# Reshaping a nanobody's contact with an Arthrobacter protein

Let's begin with an isoleucine on one of the target's helices, a single hydrophobic side chain that all three of our nanobody's binding loops reach. The target is a DNA primase/nucleoside triphosphatase C-terminal domain-containing protein from Arthrobacter sp. ISL-30, possibly just one domain of it.

Here is the target: MSQSRFRKFLADCIEKDGDPSVGLTPDELYGVYTSWCLIQRLEPESAKAFWAGMRANGIGPHQVNHRIVCPTLRMRGPAAADYILASQPDLI

And here is the starting nanobody: QVQLQESGGGLVQAGGSLRLSCAASGSLISNDVAGWYRQAPGKQREFVAISKKGFDYSAGSVKGRFTISRDNAKNTVYLQMNSLEPEDTAVYYCNVRKDGREYWGQGTQVTVSA

Co-folded model of the target and the binder:
Amino acid sequence: MSQSRFRKFLADCIEKDGDPSVGLTPDELYGVYTSWCLIQRLEPESAKAFWAGMRANGIGPHQVNHRIVCPTLRMRGPAAADYILASQPDLI
Amino acid sequence: QVQLQESGGGLVQAGGSLRLSCAASGSLISNDVAGWYRQAPGKQREFVAISKKGFDYSAGSVKGRFTISRDNAKNTVYLQMNSLEPEDTAVYYCNVRKDGREYWGQGTQVTVSA
């Protein structure tokens, strides 16, 4: 149930990139997930449940130099765009 | 503080191309959000394209025709506009979000004639 949702989220919104400088902060990854939920008309799982699901998919935060990131992940798709735009003023 | 200056707008015939530039006065790093927006007369400002490290995305209305790019060494953001249509006529604005702040340029006019 929750695992199926998280795998679909990852397939829709996240791609891997082997570049060691690539990564998403935990806030970025959860933020894209919540934007994806809005597009899907779903209520987001709690952060605790989300991170349990990410760990089950081999995704977790690591300290890389001076940053905490989920390495080798980059955003993709319209939910990522909505996430980035969410703090913008209305597009008028 | 970041100041943004757009250039490259003008008059072009339908089917033509333009490349807009946005020069930033401060350093841009790949994790900063850069974007292009446009506002036609009598309409609300609309999203055109955004770029953030590893993610470039164009709005559905211009998908396949407009491409955002950036050159961080020159602190410049670009919008390549191909297959222009009269409906693309608008003032185009550059936007940057850096360090919790949002900056806008003054805009550059693009006019597409039939």

That isoleucine is the target's Ile84. Numbering runs sequentially along each chain, with no antibody scheme. Every structure and binding effect you will meet is a computational prediction, not a measurement. Each mutant is built on, and compared with, the best design so far, which we call the baseline.

## 1. Positions 52 and 97

Tyrosine in place of Lys52, together with lysine in place of Arg97, strengthens predicted binding. In CDR2, the tyrosine trades a salt bridge to the target's Glu28 for a hydrogen bond, keeps touching Ile84 and adds Met75. In CDR3, the lysine gives up arginine's contacts with target Ile84 and Gln88 and bonds to the backbone of Ser87. This mutant cannot separate the two effects. Both substitutions enter the baseline.

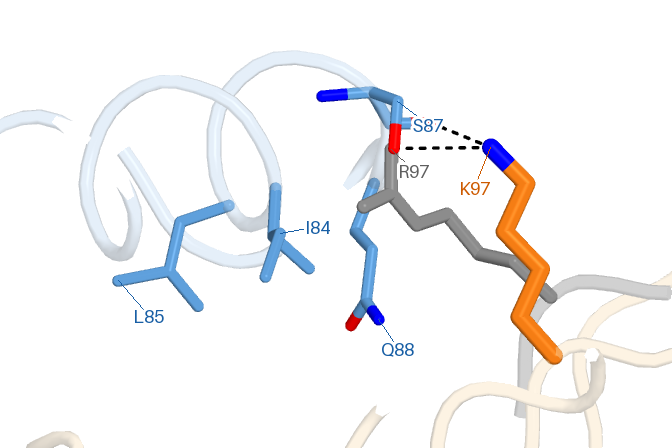
Lysine (orange) in place of Arg97 (gray), with target residues Ile84, Leu85, Ser87 and Gln88 in blue. Here and below, any dashes link polar atoms that lie close in one sampled model; only those that persist from model to model count as bonds in the text.

## 2. Position 55

With aspartate in place of Phe55, predicted binding goes down sharply, and no reliable bound arrangement emerges. This CDR2 ring lies against the target's Met75, Arg76, Ala80, Ala81 and Ile84. A short, charged side chain is presumably a poor match for that largely nonpolar patch.

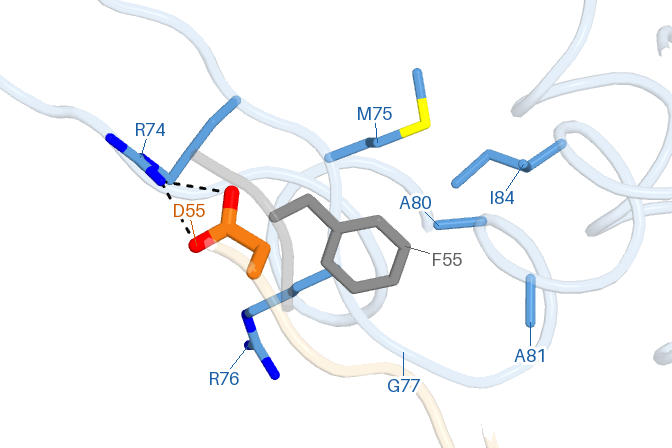
Aspartate in place of Phe55, near target Met75, Arg76, Ala80, Ala81 and Ile84.

## 3. Position 50

With leucine in place of Ile50, modelled affinity probably rises above the baseline. Both of these CDR2 side chains touch the target's Ala81 and Ile84, but leucine also reaches Leu85. Branching one carbon farther out seems to suit this helix face. We carry the leucine forward.

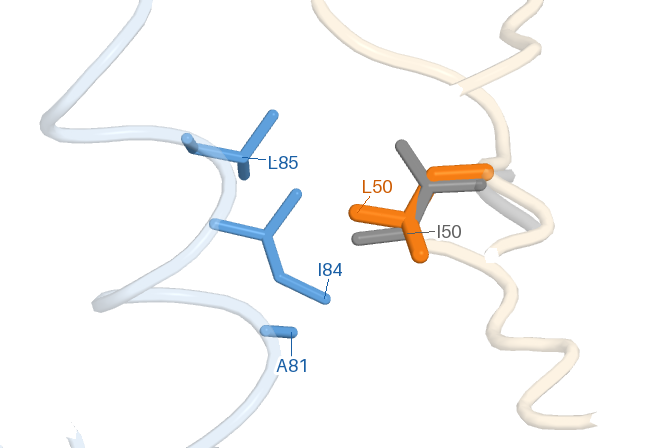
Leucine in place of Ile50, beside target Ala81, Ile84 and Leu85.

## 4. Position 50

Methionine in place of Leu50 weakens predicted binding. It keeps the target's Ile84 but loses Ala81 and Leu85, and a new contact between binder Val33 and target Gln88 does not compensate. Methionine is hydrophobic too, so the difference is probably one of shape.

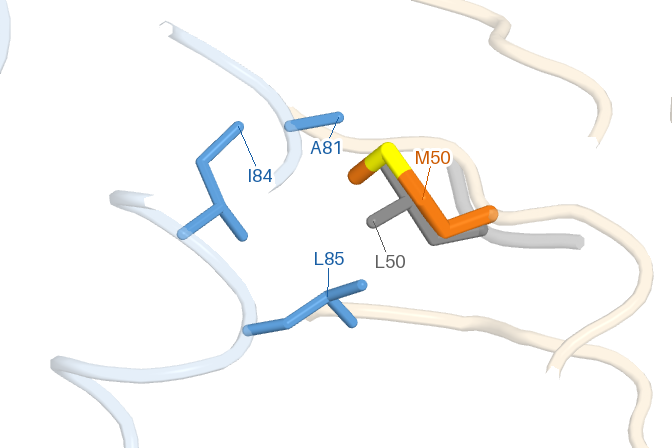
Methionine in place of Leu50, beside target Ala81, Ile84 and Leu85.

## 5. Position 54

Put tyrosine in place of Gly54, and computed binding stays about where it was. The CDR2 glycine only grazes the target's Arg74. Tyrosine rests against Ser21, Val22 and Arg74, hydrogen-bonds to Ser21 and makes a backbone bond to Arg74. Meanwhile, binder Lys53 loses its bond to target Gly23, which may offset the gains. Glycine stays.

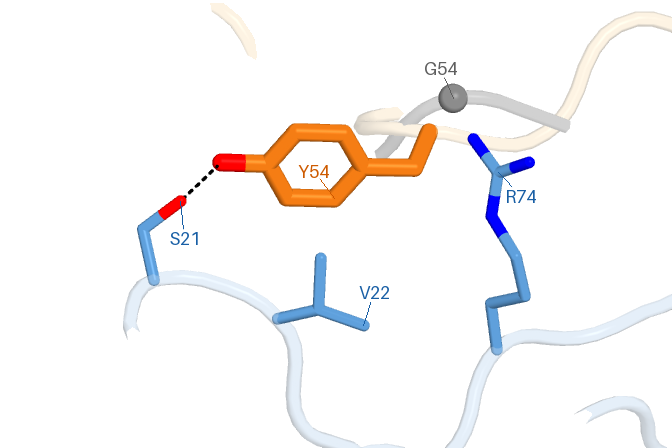
Tyrosine in place of Gly54, near target Ser21, Val22 and Arg74.

## 6. Position 54

With glutamate in place of Gly54, predicted affinity probably climbs above the baseline. Glutamate lies against the target's Val22 and Arg74, with a backbone hydrogen bond to the latter. Tyrosine managed that too, so charge may be the difference. No salt bridge appears, but an acid should be comfortable near arginine, and an unfavorable approach of binder Lys53 to target Arg67 disappears. Glutamate joins the baseline.

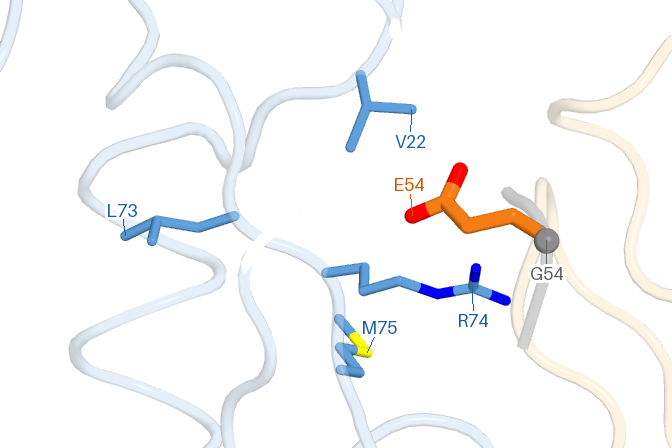
Glutamate in place of Gly54, near target Val22, Leu73, Arg74 and Met75.

## 7. Position 32

Asparagine in place of Asp32 weakens binding in the prediction. Neither side chain at this CDR1 position keeps a steady hold on the target, so the contacts offer no explanation. We keep the aspartate.

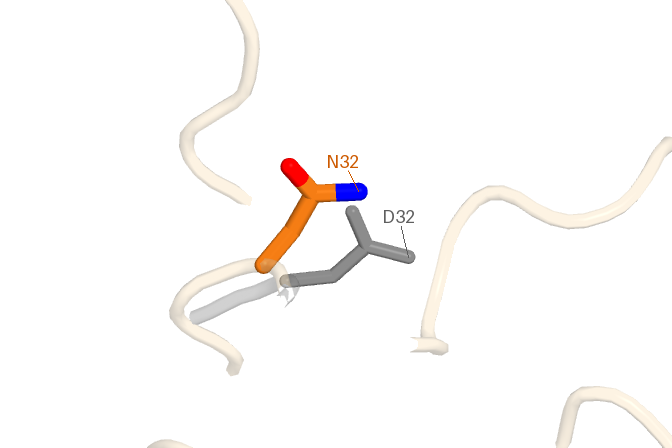
Asparagine in place of Asp32, with no target residue close enough to show.

## 8. Position 55

What happens with histidine in place of Phe55 is that predicted binding drops steeply, leaving no dependable model of the complex. Histidine is aromatic, but smaller and more polar, and likely cannot replace phenylalanine's cover over the target's Met75, Ala80, Ala81 and Ile84.

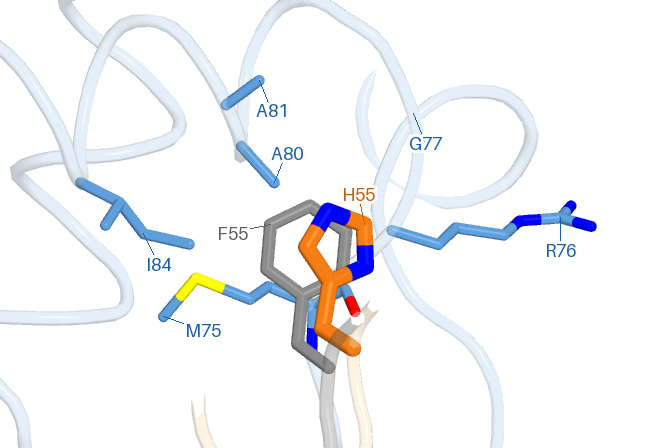
Histidine in place of Phe55, near target Met75, Arg76, Ala80, Ala81 and Ile84.

## 9. Position 57

With arginine in place of Tyr57, computed affinity probably sinks far below the baseline, and the nanobody finds no convincing placement. The CDR2 tyrosine lies over the target's Gly77, Pro78 and Ala81, where a helix begins. Aromatic rings stack well on proline and exposed backbone, and a flexible, charged chain is plausibly a poor stand-in.

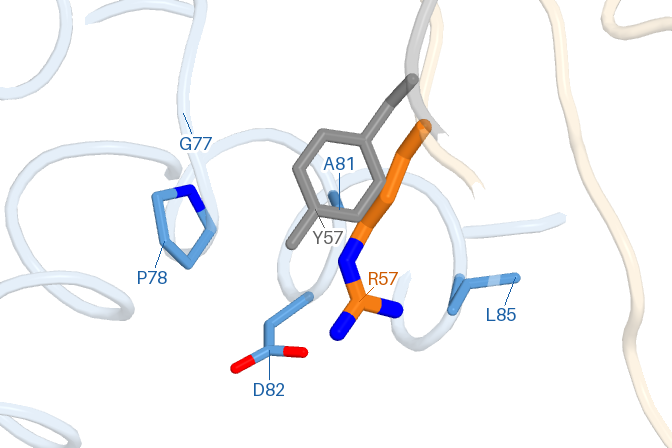
Arginine in place of Tyr57, near target Gly77, Pro78, Ala81 and Asp82.

## 10. Positions 50 and 55

Isoleucine in place of Leu50, combined with histidine in place of Phe55, greatly weakens predicted binding. The contacts of both positions with the target's Ala81 and Ile84 can no longer be modelled reliably. Histidine alone had the same effect, so we learn little about the isoleucine.

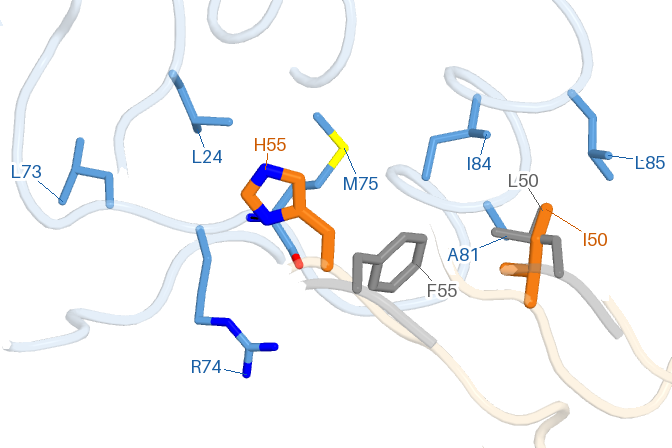
Isoleucine in place of Leu50 and histidine in place of Phe55, near target Met75, Ala81, Ile84 and Leu85.

## 11. Position 97

With arginine in place of Lys97, predicted binding more or less stays put. Lysine, which now leans on the target's Gln88, gives way to a hydrogen bond with Ser87. Either long, basic side chain seems acceptable, hinting that Tyr52 supplied our first mutant's gain, although the background has since changed. Lysine stays.

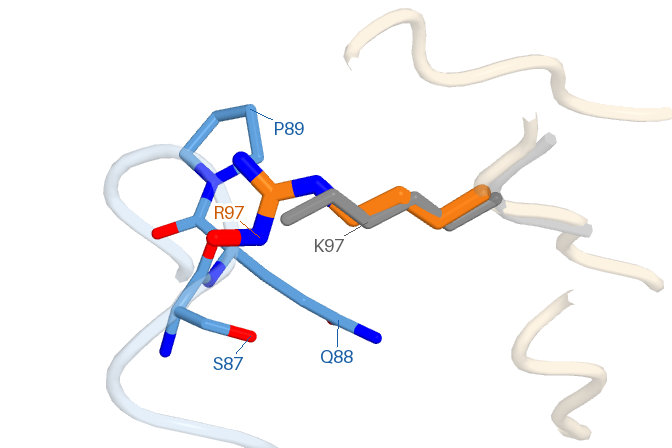
Arginine in place of Lys97, beside target Ser87, Gln88 and Pro89.

## 12. Position 57

With phenylalanine in place of Tyr57, modelled affinity probably stays level with the baseline. The ring still covers the target's Gly77, Pro78 and Ala81, so the hydroxyl appears dispensable. The baseline keeps tyrosine.

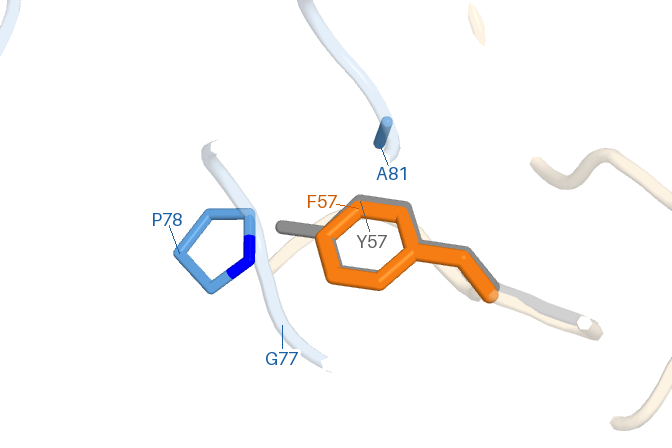
Phenylalanine in place of Tyr57, against target Gly77, Pro78 and Ala81.

## 13. Positions 55 and 102

Glycine in place of Phe55, along with glutamine in place of Glu102, severely weakens computed binding, and no trustworthy complex results. Binder Glu102, in CDR3, only brushes the target's Gln88, whereas glycine strips away the whole ring between Met75 and Ile84. That makes glycine the likelier cause, though neither substitution is tested alone.

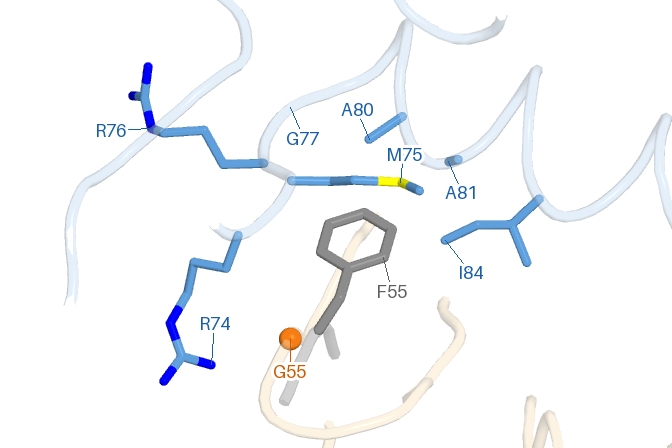
Glycine in place of Phe55, near target Met75, Arg76, Ala80, Ala81 and Ile84.

## 14. Positions 55 and 57

With leucine in place of Phe55 and alanine in place of Tyr57, predicted binding goes a long way down, and the binding mode becomes uncertain. Both rings flanking the target's Ala81 are gone. Nonpolar character alone is apparently insufficient, but we cannot divide the loss between the positions.

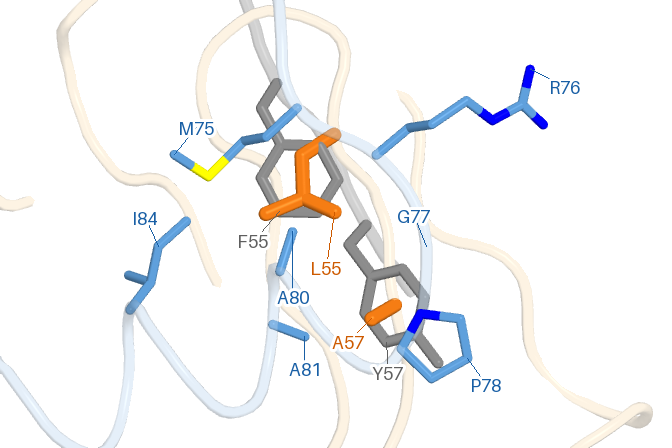
Leucine in place of Phe55 and alanine in place of Tyr57, near target Met75, Pro78, Ala81 and Ile84.

## 15. Position 57

With threonine in place of Tyr57, expected affinity probably falls far below the baseline. Threonine loses the target's Gly77 and Pro78 and scarcely reaches Ala81. Alongside arginine and phenylalanine, this suggests that the position needs a broad, flat ring.

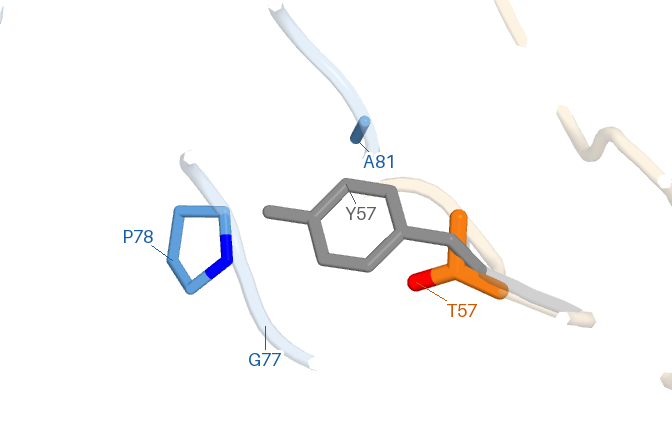
Threonine in place of Tyr57, near target Gly77, Pro78 and Ala81.

## 16. Position 55

Tyrosine in place of Phe55 leaves predicted binding essentially unchanged. It preserves phenylalanine's contacts and adds hydrogen bonds to the target's backbone at Gly77 and Ala81. Those bonds may only repay the cost of taking the hydroxyl out of water. Phenylalanine stays.

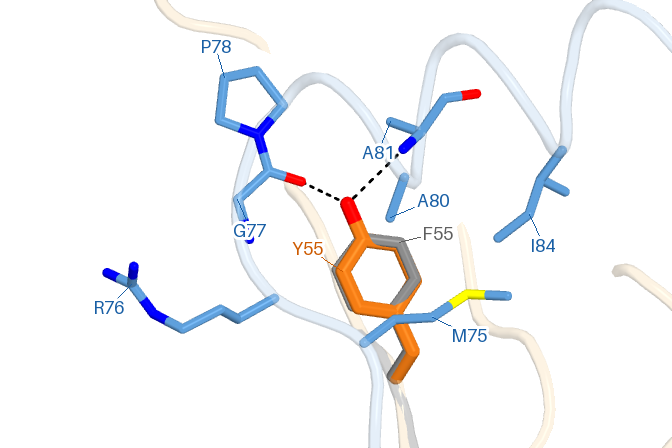
Tyrosine in place of Phe55, near target Met75, Gly77, Ala80, Ala81 and Ile84.

## 17. Position 97

Put leucine in place of Lys97, and computed binding goes down steeply. Leucine still touches the target's Gln88 and even adds Pro89, so the contacts do not account for the loss. Since lysine and arginine both serve, length or positive charge may matter at this polar edge.

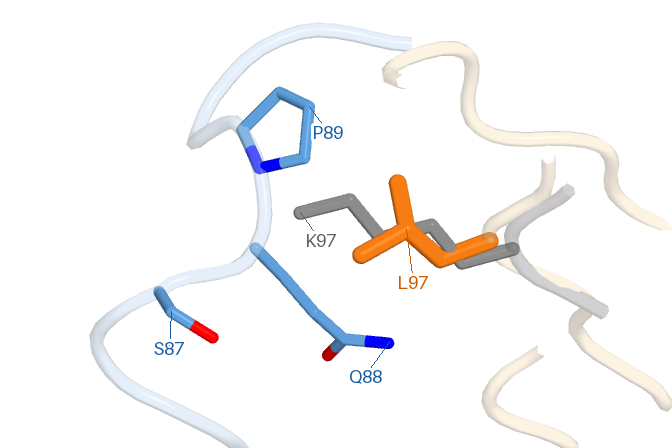
Leucine in place of Lys97, beside target Ser87, Gln88 and Pro89.

## What this target wants

The best design is mutant 6, carrying Leu50, Tyr52, Glu54 and Lys97. It is predicted to bind far better than the starting nanobody, with a confidently modelled interface.

Here is its sequence: QVQLQESGGGLVQAGGSLRLSCAASGSLISNDVAGWYRQAPGKQREFVALSYKEFDYSAGSVKGRFTISRDNAKNTVYLQMNSLEPEDTAVYYCNVKKDGREYWGQGTQVTVSA

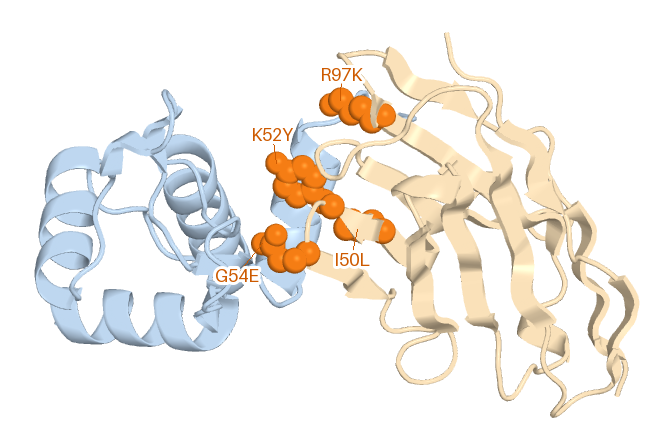
The final complex, with the target in pale blue, the nanobody in pale orange and the changed side chains as orange spheres.

CDR2 carries most of the interface. The predictions favor phenylalanine or tyrosine at both binder positions 55 and 57, the first over the target's Met75, Ala80, Ala81 and Ile84, the second over Gly77 and Pro78. They favor leucine at 50 against the helix, assisted by the binder's Val33 and Phe47.

Around that core, they favor glutamate at 54 beside the target's Arg74, and probably tyrosine at 52, which joins binder Lys53 in engaging target Glu28. Binder position 97 does best with lysine or arginine, and 32 with aspartate over asparagine.

They argue against small, charged or histidine replacements for the two rings, methionine at 50 and leucine at 97. Extra contacts alone do not ensure a predicted gain here, because shape and charge apparently have to fit as well.